A nanobody against a Pseudomonas PilZ domain protein, swap by swap

A methionine on one strand of the target offers its flexible, sulfur-bearing side chain to both CDR2 and CDR3, the second and third binding loops of our starting nanobody. The target is a PilZ domain-containing protein from Pseudomonas, and the sequence here may be just one domain of it.

Target sequence: MGQLDQQYSEKRDFIRMTVDAEVTATARGQRIQATCHDLSGNGIQLRAKCDWALGEKVEVHLPSHSQELADYNAMTEVVRVEELPDGYRILGLSVIRP

Starting nanobody: EVQLVESGGGLVQPGGSLRLSCAASGRTDSIDAMAWFRQAPGQEREFVAGIFIFLEFPLYADSVRGRFTNSRDNSKNTLYLQMNSLRAEDTAVYYCAADDPGSDGDVKEPEGYAYWGQGTLVTVSS

In silico complex, binder last:
């Protein structure tokens, strides 16, 4: 199997920020630590050891970057799952808007 | 289309404070990110502060962290920048920017933003 064609810069059609920070995620009463890879106004990408699946409602607690603002909580829904070794998953989360 | 209007600039002494406002109007329901940039004479436009609207997640350039506060009125399409402990190097034209659904890029890069205001001048001088 040869190397798959690598994309030049891939357009993702949204403004985003790479974070690589620890966050807390909660679903079905289970609270876990996760790594936030990036975030945007619409979505959050997490890496976590979990069995959460498409459609799961996940509350994400993001620490504030400013001393003058409270930490954030965002309600999300799992819209993408990529399985990784050792029980880890990459979750694509869509932010639920009020 | 979206229109952005900055206000609140002016002349202030070092150590002083100003509050900038950016009022957004038009088809604002698709805005996901807003940011403040500034440009001093002879320099490139530089990121100051930003926010992801629905997360209400603010972020700051290192040069202003701890001195500037970015916030948004939940009931209005208005972004604020509270600037405290102003320094001479903060002198610049401050621009407000917003995305649209076709925008792509990093929040700190000006090229990804679709809409820009006309700017408001902040002068910090003894």
């Amino acid at each position: 199997m040869g190397q798959l064609d690598q994309q030049y810069s891939e357009k993702r059609d949204f403004i985003r920020m790479t974070v690589d920070a620890e966050v807390t995620a909660t679903a079905r009463g289970q609270r876990i630590q996760a790594t936030c890879h990036d975030l945007s106004g619409n979505g959050i990408q997490l890496r976590a050891k979990c069995d959460w699946a498409l459609g799961e409602k996940v509350e994400v607690h993001l620490p504030s970057h400013s001393q003058e603002l409270a930490d954030y909580n965002a309600m999300t829904e799992v819209v993408r799952v990529e399985e990784l070794p050792d029980g880890y998953r990459i979750l694509g989360l869509s932010v639920i808007r009020p | 289309e979206v229109q952005l209007v900055e206000s609140g600039g002016g002349l202030v002494q070092p150590g002083g404070s100003l509050r900038l406002s950016c009022a957004a109007s038009g088809r604002t329901d698709s805005i996901d990110a807003m940011a403040w940039f500034r440009q001093a004479p002879g320099q490139e436009r530089e990121f100051v502060a930003g926010i992801f609207i629905f997360l209400e997640f603010p972020l700051y350039a290192d040069s202003v962290r701890g001195r500037f506060t970015n916030s948004r009125d939940n009931s209005k399409n208005t972004l604020y920048l509270q600037m405290n402990s102003l320094r001479a190097e903060d002198t610049a034209v401050y621009y407000c920017a917003a995305d649209d659904p076709g925008s792509d890029g990093d929040v700190k890069e000006p090229e990804g933003y679709a809409y820009w205001g006309q700017g408001t001048l902040v002068t910090v001088s003894s």

Every structure and binding outcome here is a computer prediction, not a measurement. Residues are numbered sequentially along each chain, without an antibody scheme.

At the start, CDR2 lies against the target's M17, L39, Y72 and V95, CDR3 follows target residues R12 to M17, and CDR1 reaches the target's N42 and R97. Swaps are always in the binder, and each mutant is made from the parent, meaning the best design so far.

The first mutant, S103D with Y113F in CDR3, shows essentially unchanged predicted binding. Position 103 keeps its backbone hydrogen bond to target F14, which needs no particular side chain, but stops touching target I15. Binder F113 sits more closely against that isoleucine than the tyrosine does, while binder D104 loses its salt bridge to target R16. Gains and losses may cancel, and the parent stays.

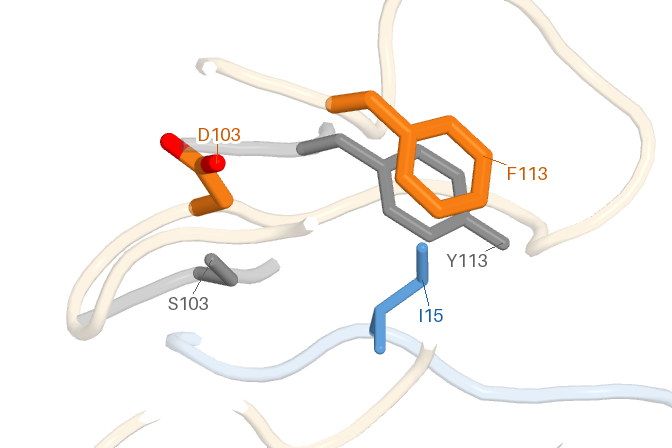
S103D and Y113F near target I15, with old side chains in gray, new ones in orange and target residues in blue. Here and below, any dashes link polar atoms that lie close in one sampled model; the discussion ignores those that don't recur across predictions.

The predicted outcome of F57G is no real change in binding. In the parent, this CDR2 ring rests on the target's M17, L39 and Y72, so removing it might seem costly. The mutant cannot be placed reliably on the target, leaving the result unexplained, and the swap is not kept.

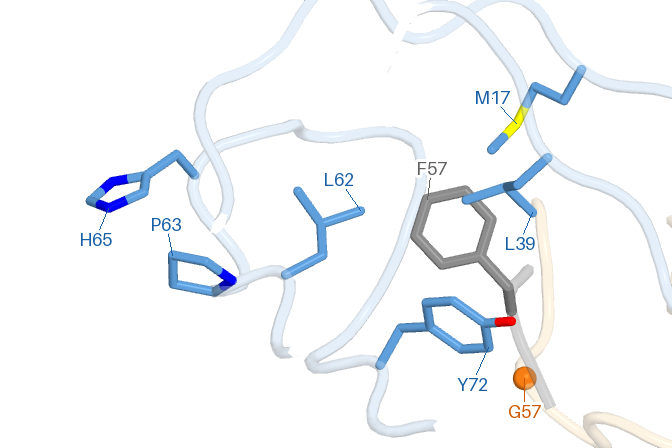
F57G among target residues M17, L39, L62 and Y72.

For D32V in CDR1, no effect on affinity is expected. The aspartate hydrogen-bonds to target N42 and forms a salt bridge with target R97, whereas valine simply touches target G41. Those polar bonds may be worth little overall, as often happens where water competes for them. The parent is unchanged.

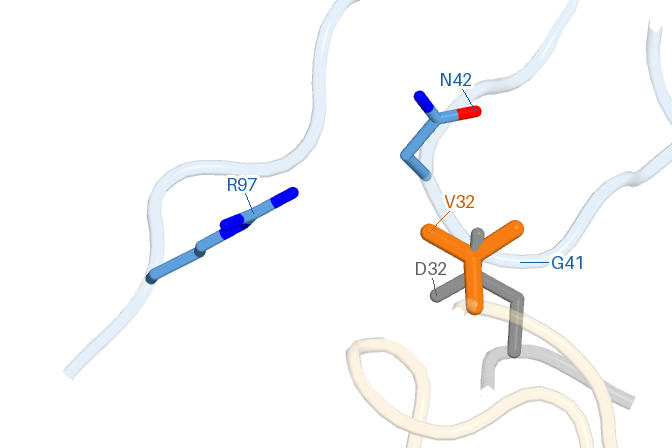
D32V beside target G41, N42 and R97.

The mutant carrying D32L and L59I shows greatly improved predicted binding. Binder L32 trades the aspartate's polar bonds for packing against target N42, and I59, in CDR2, keeps the contact with target M17. Nearby, binder F54 gains a backbone hydrogen bond to target G41, and binder L55 reaches target N42. The loops may be seating more snugly, though neither swap can be credited alone. This becomes the parent.

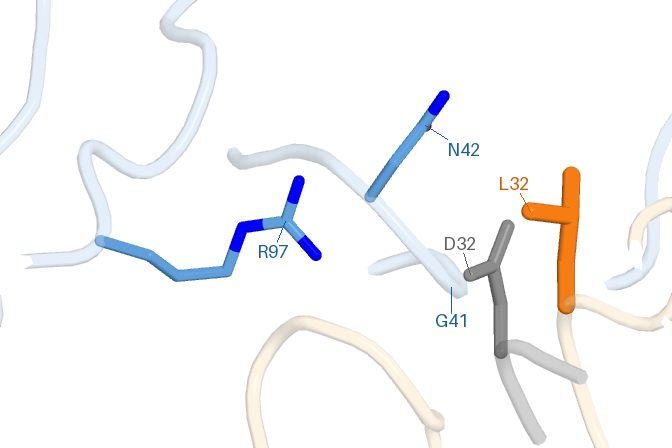
D32L beside target G41, N42 and R97.

The computed outcome of F54W with V107D is a large loss of binding, so both are dropped. In the parent, F54 lies against the target's N42 and R97, while V107 in CDR3 covers the target's I15 and M17 and pairs its backbone with that of R16. The mutant has no trustworthy structure. Burying a charge against nonpolar side chains is a plausible cause, but the bulkier tryptophan could also contribute.

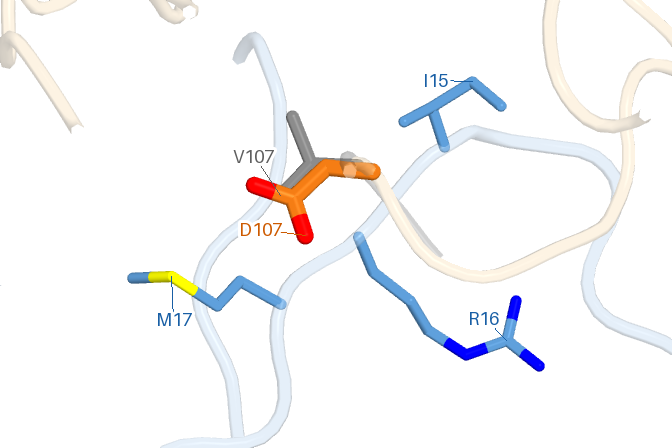
V107D laid onto the parent's pose, near target I15, R16 and M17.

The predicted effect of F52Y on affinity is strongly detrimental. Binder F52, in CDR2, is surrounded by the target's I15, R16, M17, L39, S40 and G41. Tyrosine adds only a hydroxyl, but such an enclosed spot may offer it neither room nor a hydrogen-bond partner. No reliable pose is available to check this, and F52 stays.

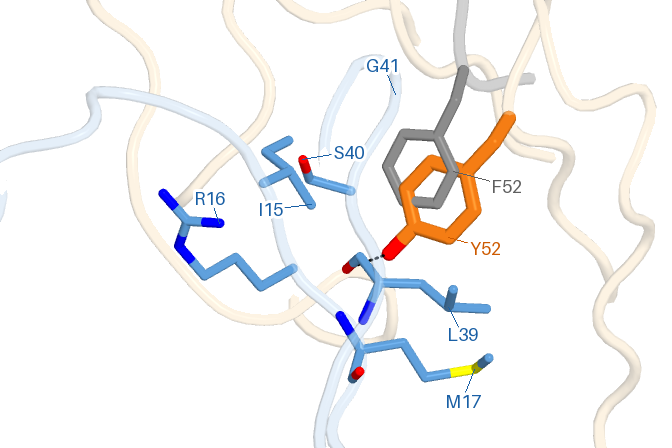
F52Y amid target I15, R16, M17, L39, S40 and G41.

The mutant combining F52V and L55M shows sharply reduced predicted binding and is set aside. Valine would probably leave much of the phenylalanine's space empty, and methionine replaces a leucine that fits against the target's L39, N42 and V95. With the mutant's placement uncertain, either or both could be responsible.

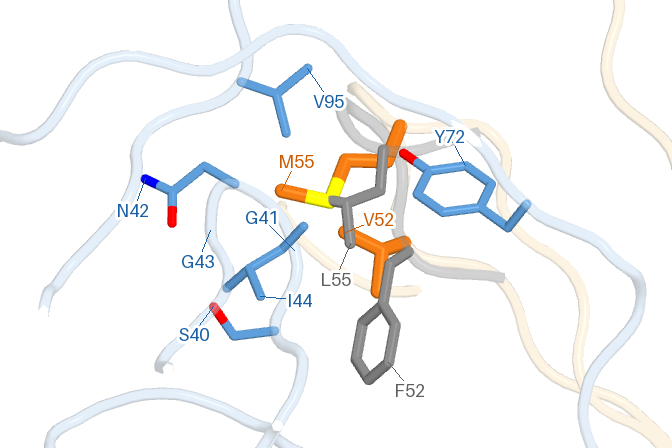
L55M and F52V laid onto the parent's pose, with target S40 to I44, Y72 and V95.

The modelled outcome of L55T is a loss of binding. Threonine still touches target V95 and makes hydrogen bonds to the backbone of target S40 and G41, but gives up the leucine's contacts with target L39 and N42. New hydrogen bonds apparently do not repay the lost nonpolar packing, and the parent keeps L55.

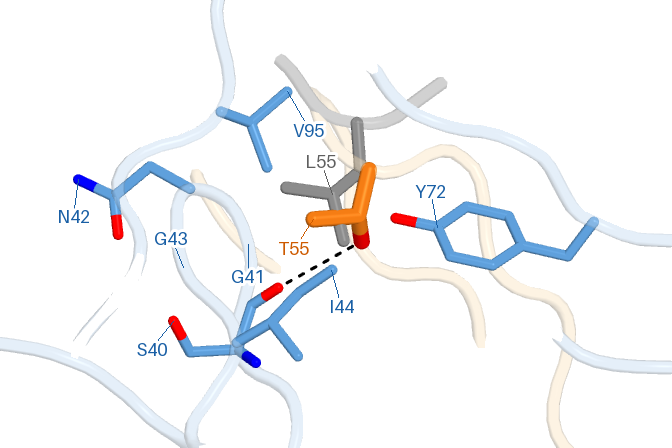
L55T with target S40, G41, N42, Y72 and V95.

From D104V with G105D, little effect on affinity is expected. Binder D104 has mixed surroundings, forming a salt bridge with target R16 while sitting near the like charge of target D13. Valine removes both attraction and repulsion, which may balance, and rests against D13. Position 105 keeps its backbone hydrogen bond to target R16. Neither swap is carried forward.

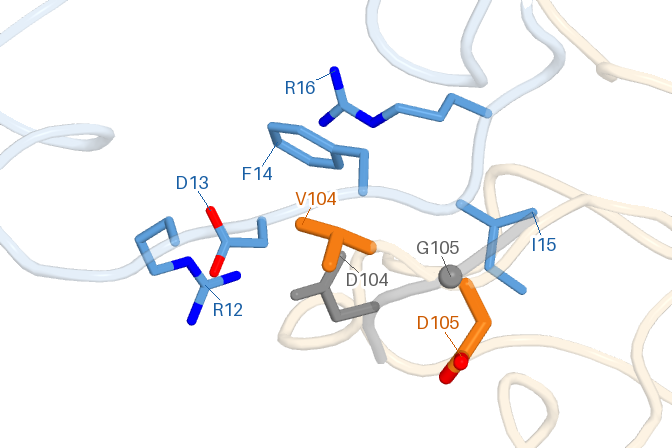
D104V and G105D along target residues R12 to R16.

The mutant with I59L and D104G shows reduced predicted binding and is not kept. Position 59 still touches target M17, but the contacts of binder F54 with target G41 and binder L55 with target N42, which arrived with D32L and L59I, disappear. Glycine at 104 loses the salt bridge and only grazes the target. The cause could be the changed branching at 59, a floppier CDR3, or both.

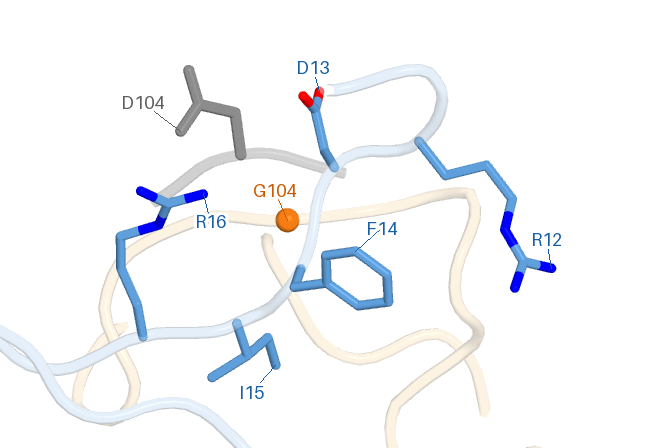
D104G along target residues R12 to R16.

The predicted outcome of D104S alone is no real change in binding. Serine lies against the target's R12 and D13, with neither the salt bridge nor the charge repulsion. As with valine, the negative charge at 104 looks dispensable. The parent stays.

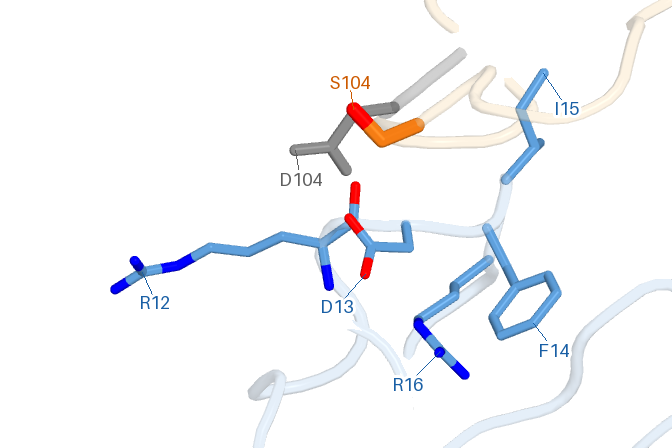
D104S along target residues R12 to R16.

The expected effect of G105S with Y113W on affinity is negligible. Serine preserves the backbone bond to target R16, and tryptophan takes over the tyrosine's contact with target I15. Elsewhere, a backbone bond to target D13 appears and one to target G41 goes. Both swaps seem tolerated, but neither is adopted.

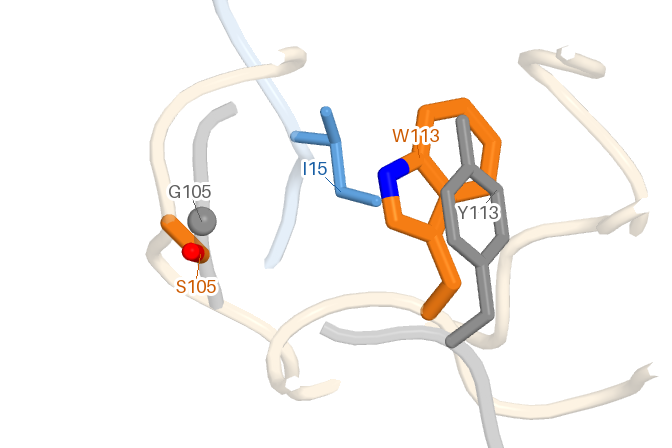
G105S and Y113W near target I15.

The D99A mutant shows improved predicted binding. This CDR3 position touches target I15 before and after, but now offers a methyl group in place of a carboxylate. The likely benefit is that a charge no longer has to shed water beside a hydrocarbon. Neighboring contacts shift too: binder V107 gains packing against target R16, while binder F54 loses its backbone bond to target G41. This is the new parent.

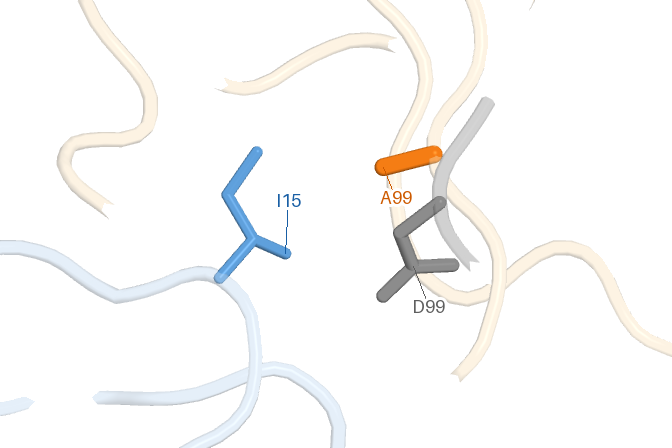
D99A beside target I15.

The computed outcome of G112E with Y113G is a large loss of binding, and the pair is discarded. In the parent, G112 just brushes target I15 and Y113 leans on it. The swaps bring a charge near that isoleucine and remove a ring from it. Either could hurt, as could a changed loop shape, but there is no dependable structure to consult.

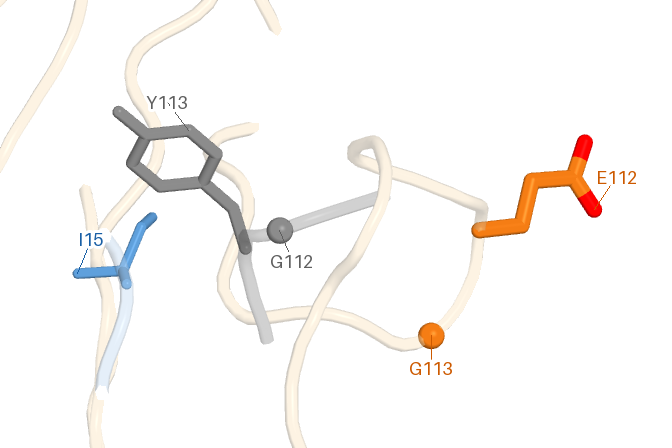
Y113G and G112E laid onto the parent's pose, near target I15.

The predicted effect of F57M with D106A on affinity is detrimental, so the parent stands. Methionine keeps the ring's contacts with the target's L39 and Y72 but loses M17 and L62, while position 106 hardly meets the target in either form. Lost packing is a tempting explanation, yet removing this ring altogether made little difference in the starting design. The contacts do not settle it, and D106A may matter.

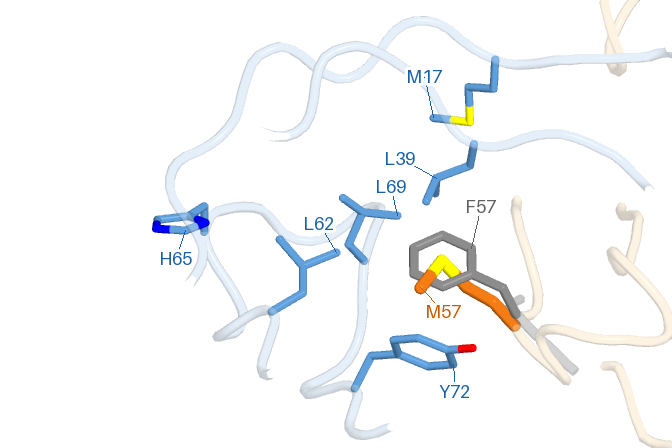
F57M among target M17, L39, L62 and Y72.

The mutant pairing L55V with P101T shows greatly reduced predicted binding and is dropped. The shorter valine touches the target's Y72 and V95 but no longer reaches L39 or G43, while binder T101 makes closer contact with target F14. Losing target L39 echoes L55T, although replacing a rigid proline in CDR3 may add to the cost.

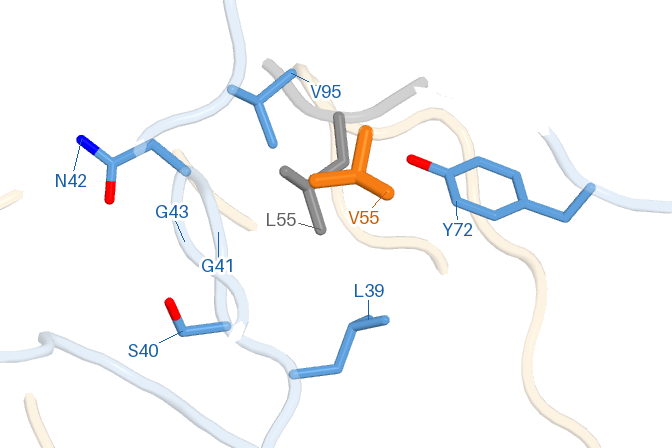
L55V with target L39, G43, Y72 and V95.

The predicted outcome of F54R with D104S is a gain in binding, and both are kept. In this parent, F54 only skims target G41, whereas arginine reaches target S94 with a hydrogen bond. Binder S104 rests on target D13, which the aspartate now scarcely touches. Since D104S alone was neutral in an earlier parent, the arginine is the likelier contributor, though it is never tested alone.

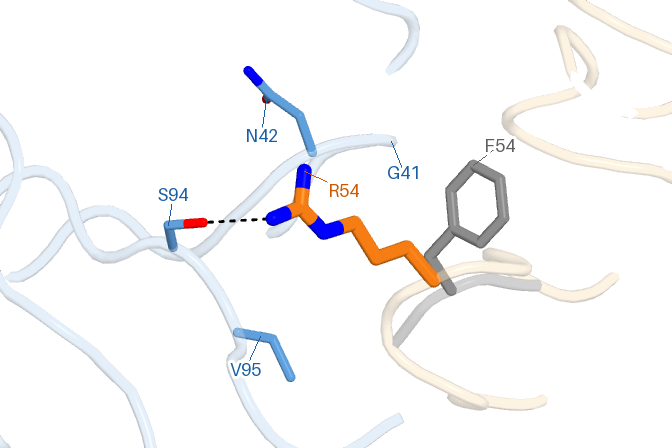
F54R near target G41, N42, S94 and V95.

This last mutant is the best design overall. It carries D32L, F54R, L59I, D99A and D104S, has a confidently modelled interface, and is predicted to bind far better than the start.

Final nanobody: EVQLVESGGGLVQPGGSLRLSCAASGRTDSILAMAWFRQAPGQEREFVAGIFIRLEFPIYADSVRGRFTNSRDNSKNTLYLQMNSLRAEDTAVYYCAAADPGSSGDVKEPEGYAYWGQGTLVTVSS

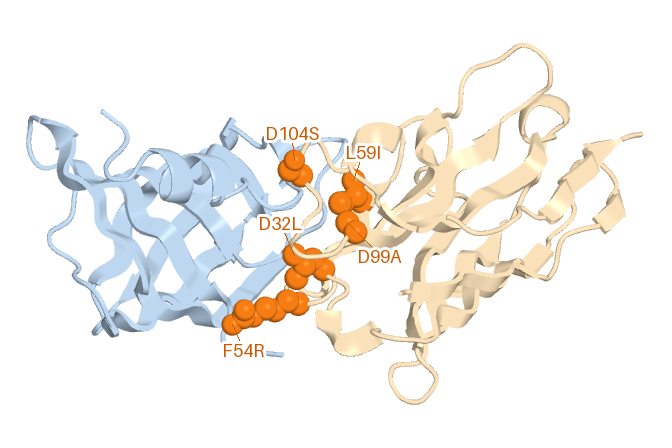
The final complex, with the target in pale blue, the binder in pale orange and the side chains that differ from the start as orange spheres.

For this target, the predictions favor closely fitted nonpolar side chains over its I15, M17, L39 and V95. The clearest preferences are in CDR2: phenylalanine at binder position 52, where even an added hydroxyl is costly, and leucine at 55, long enough to reach target L39. Leucine at 32 and isoleucine at 59 are favored as a pair. Binder F57 packs broadly, but the evidence that it is needed is mixed.

Around target I15, the predictions favor alanine at binder position 99 and, less certainly, valine at 107 and an aromatic ring at 113, with the backbone at 105 and 107 bonding to target R16. Polar side chains fit at the edges, where arginine at 54 reaches target S94 and serine at 104 meets target D13. The changes to avoid are those that resize the side chain at 52, shorten the one at 55, or press a negative charge against the target's I15 and M17.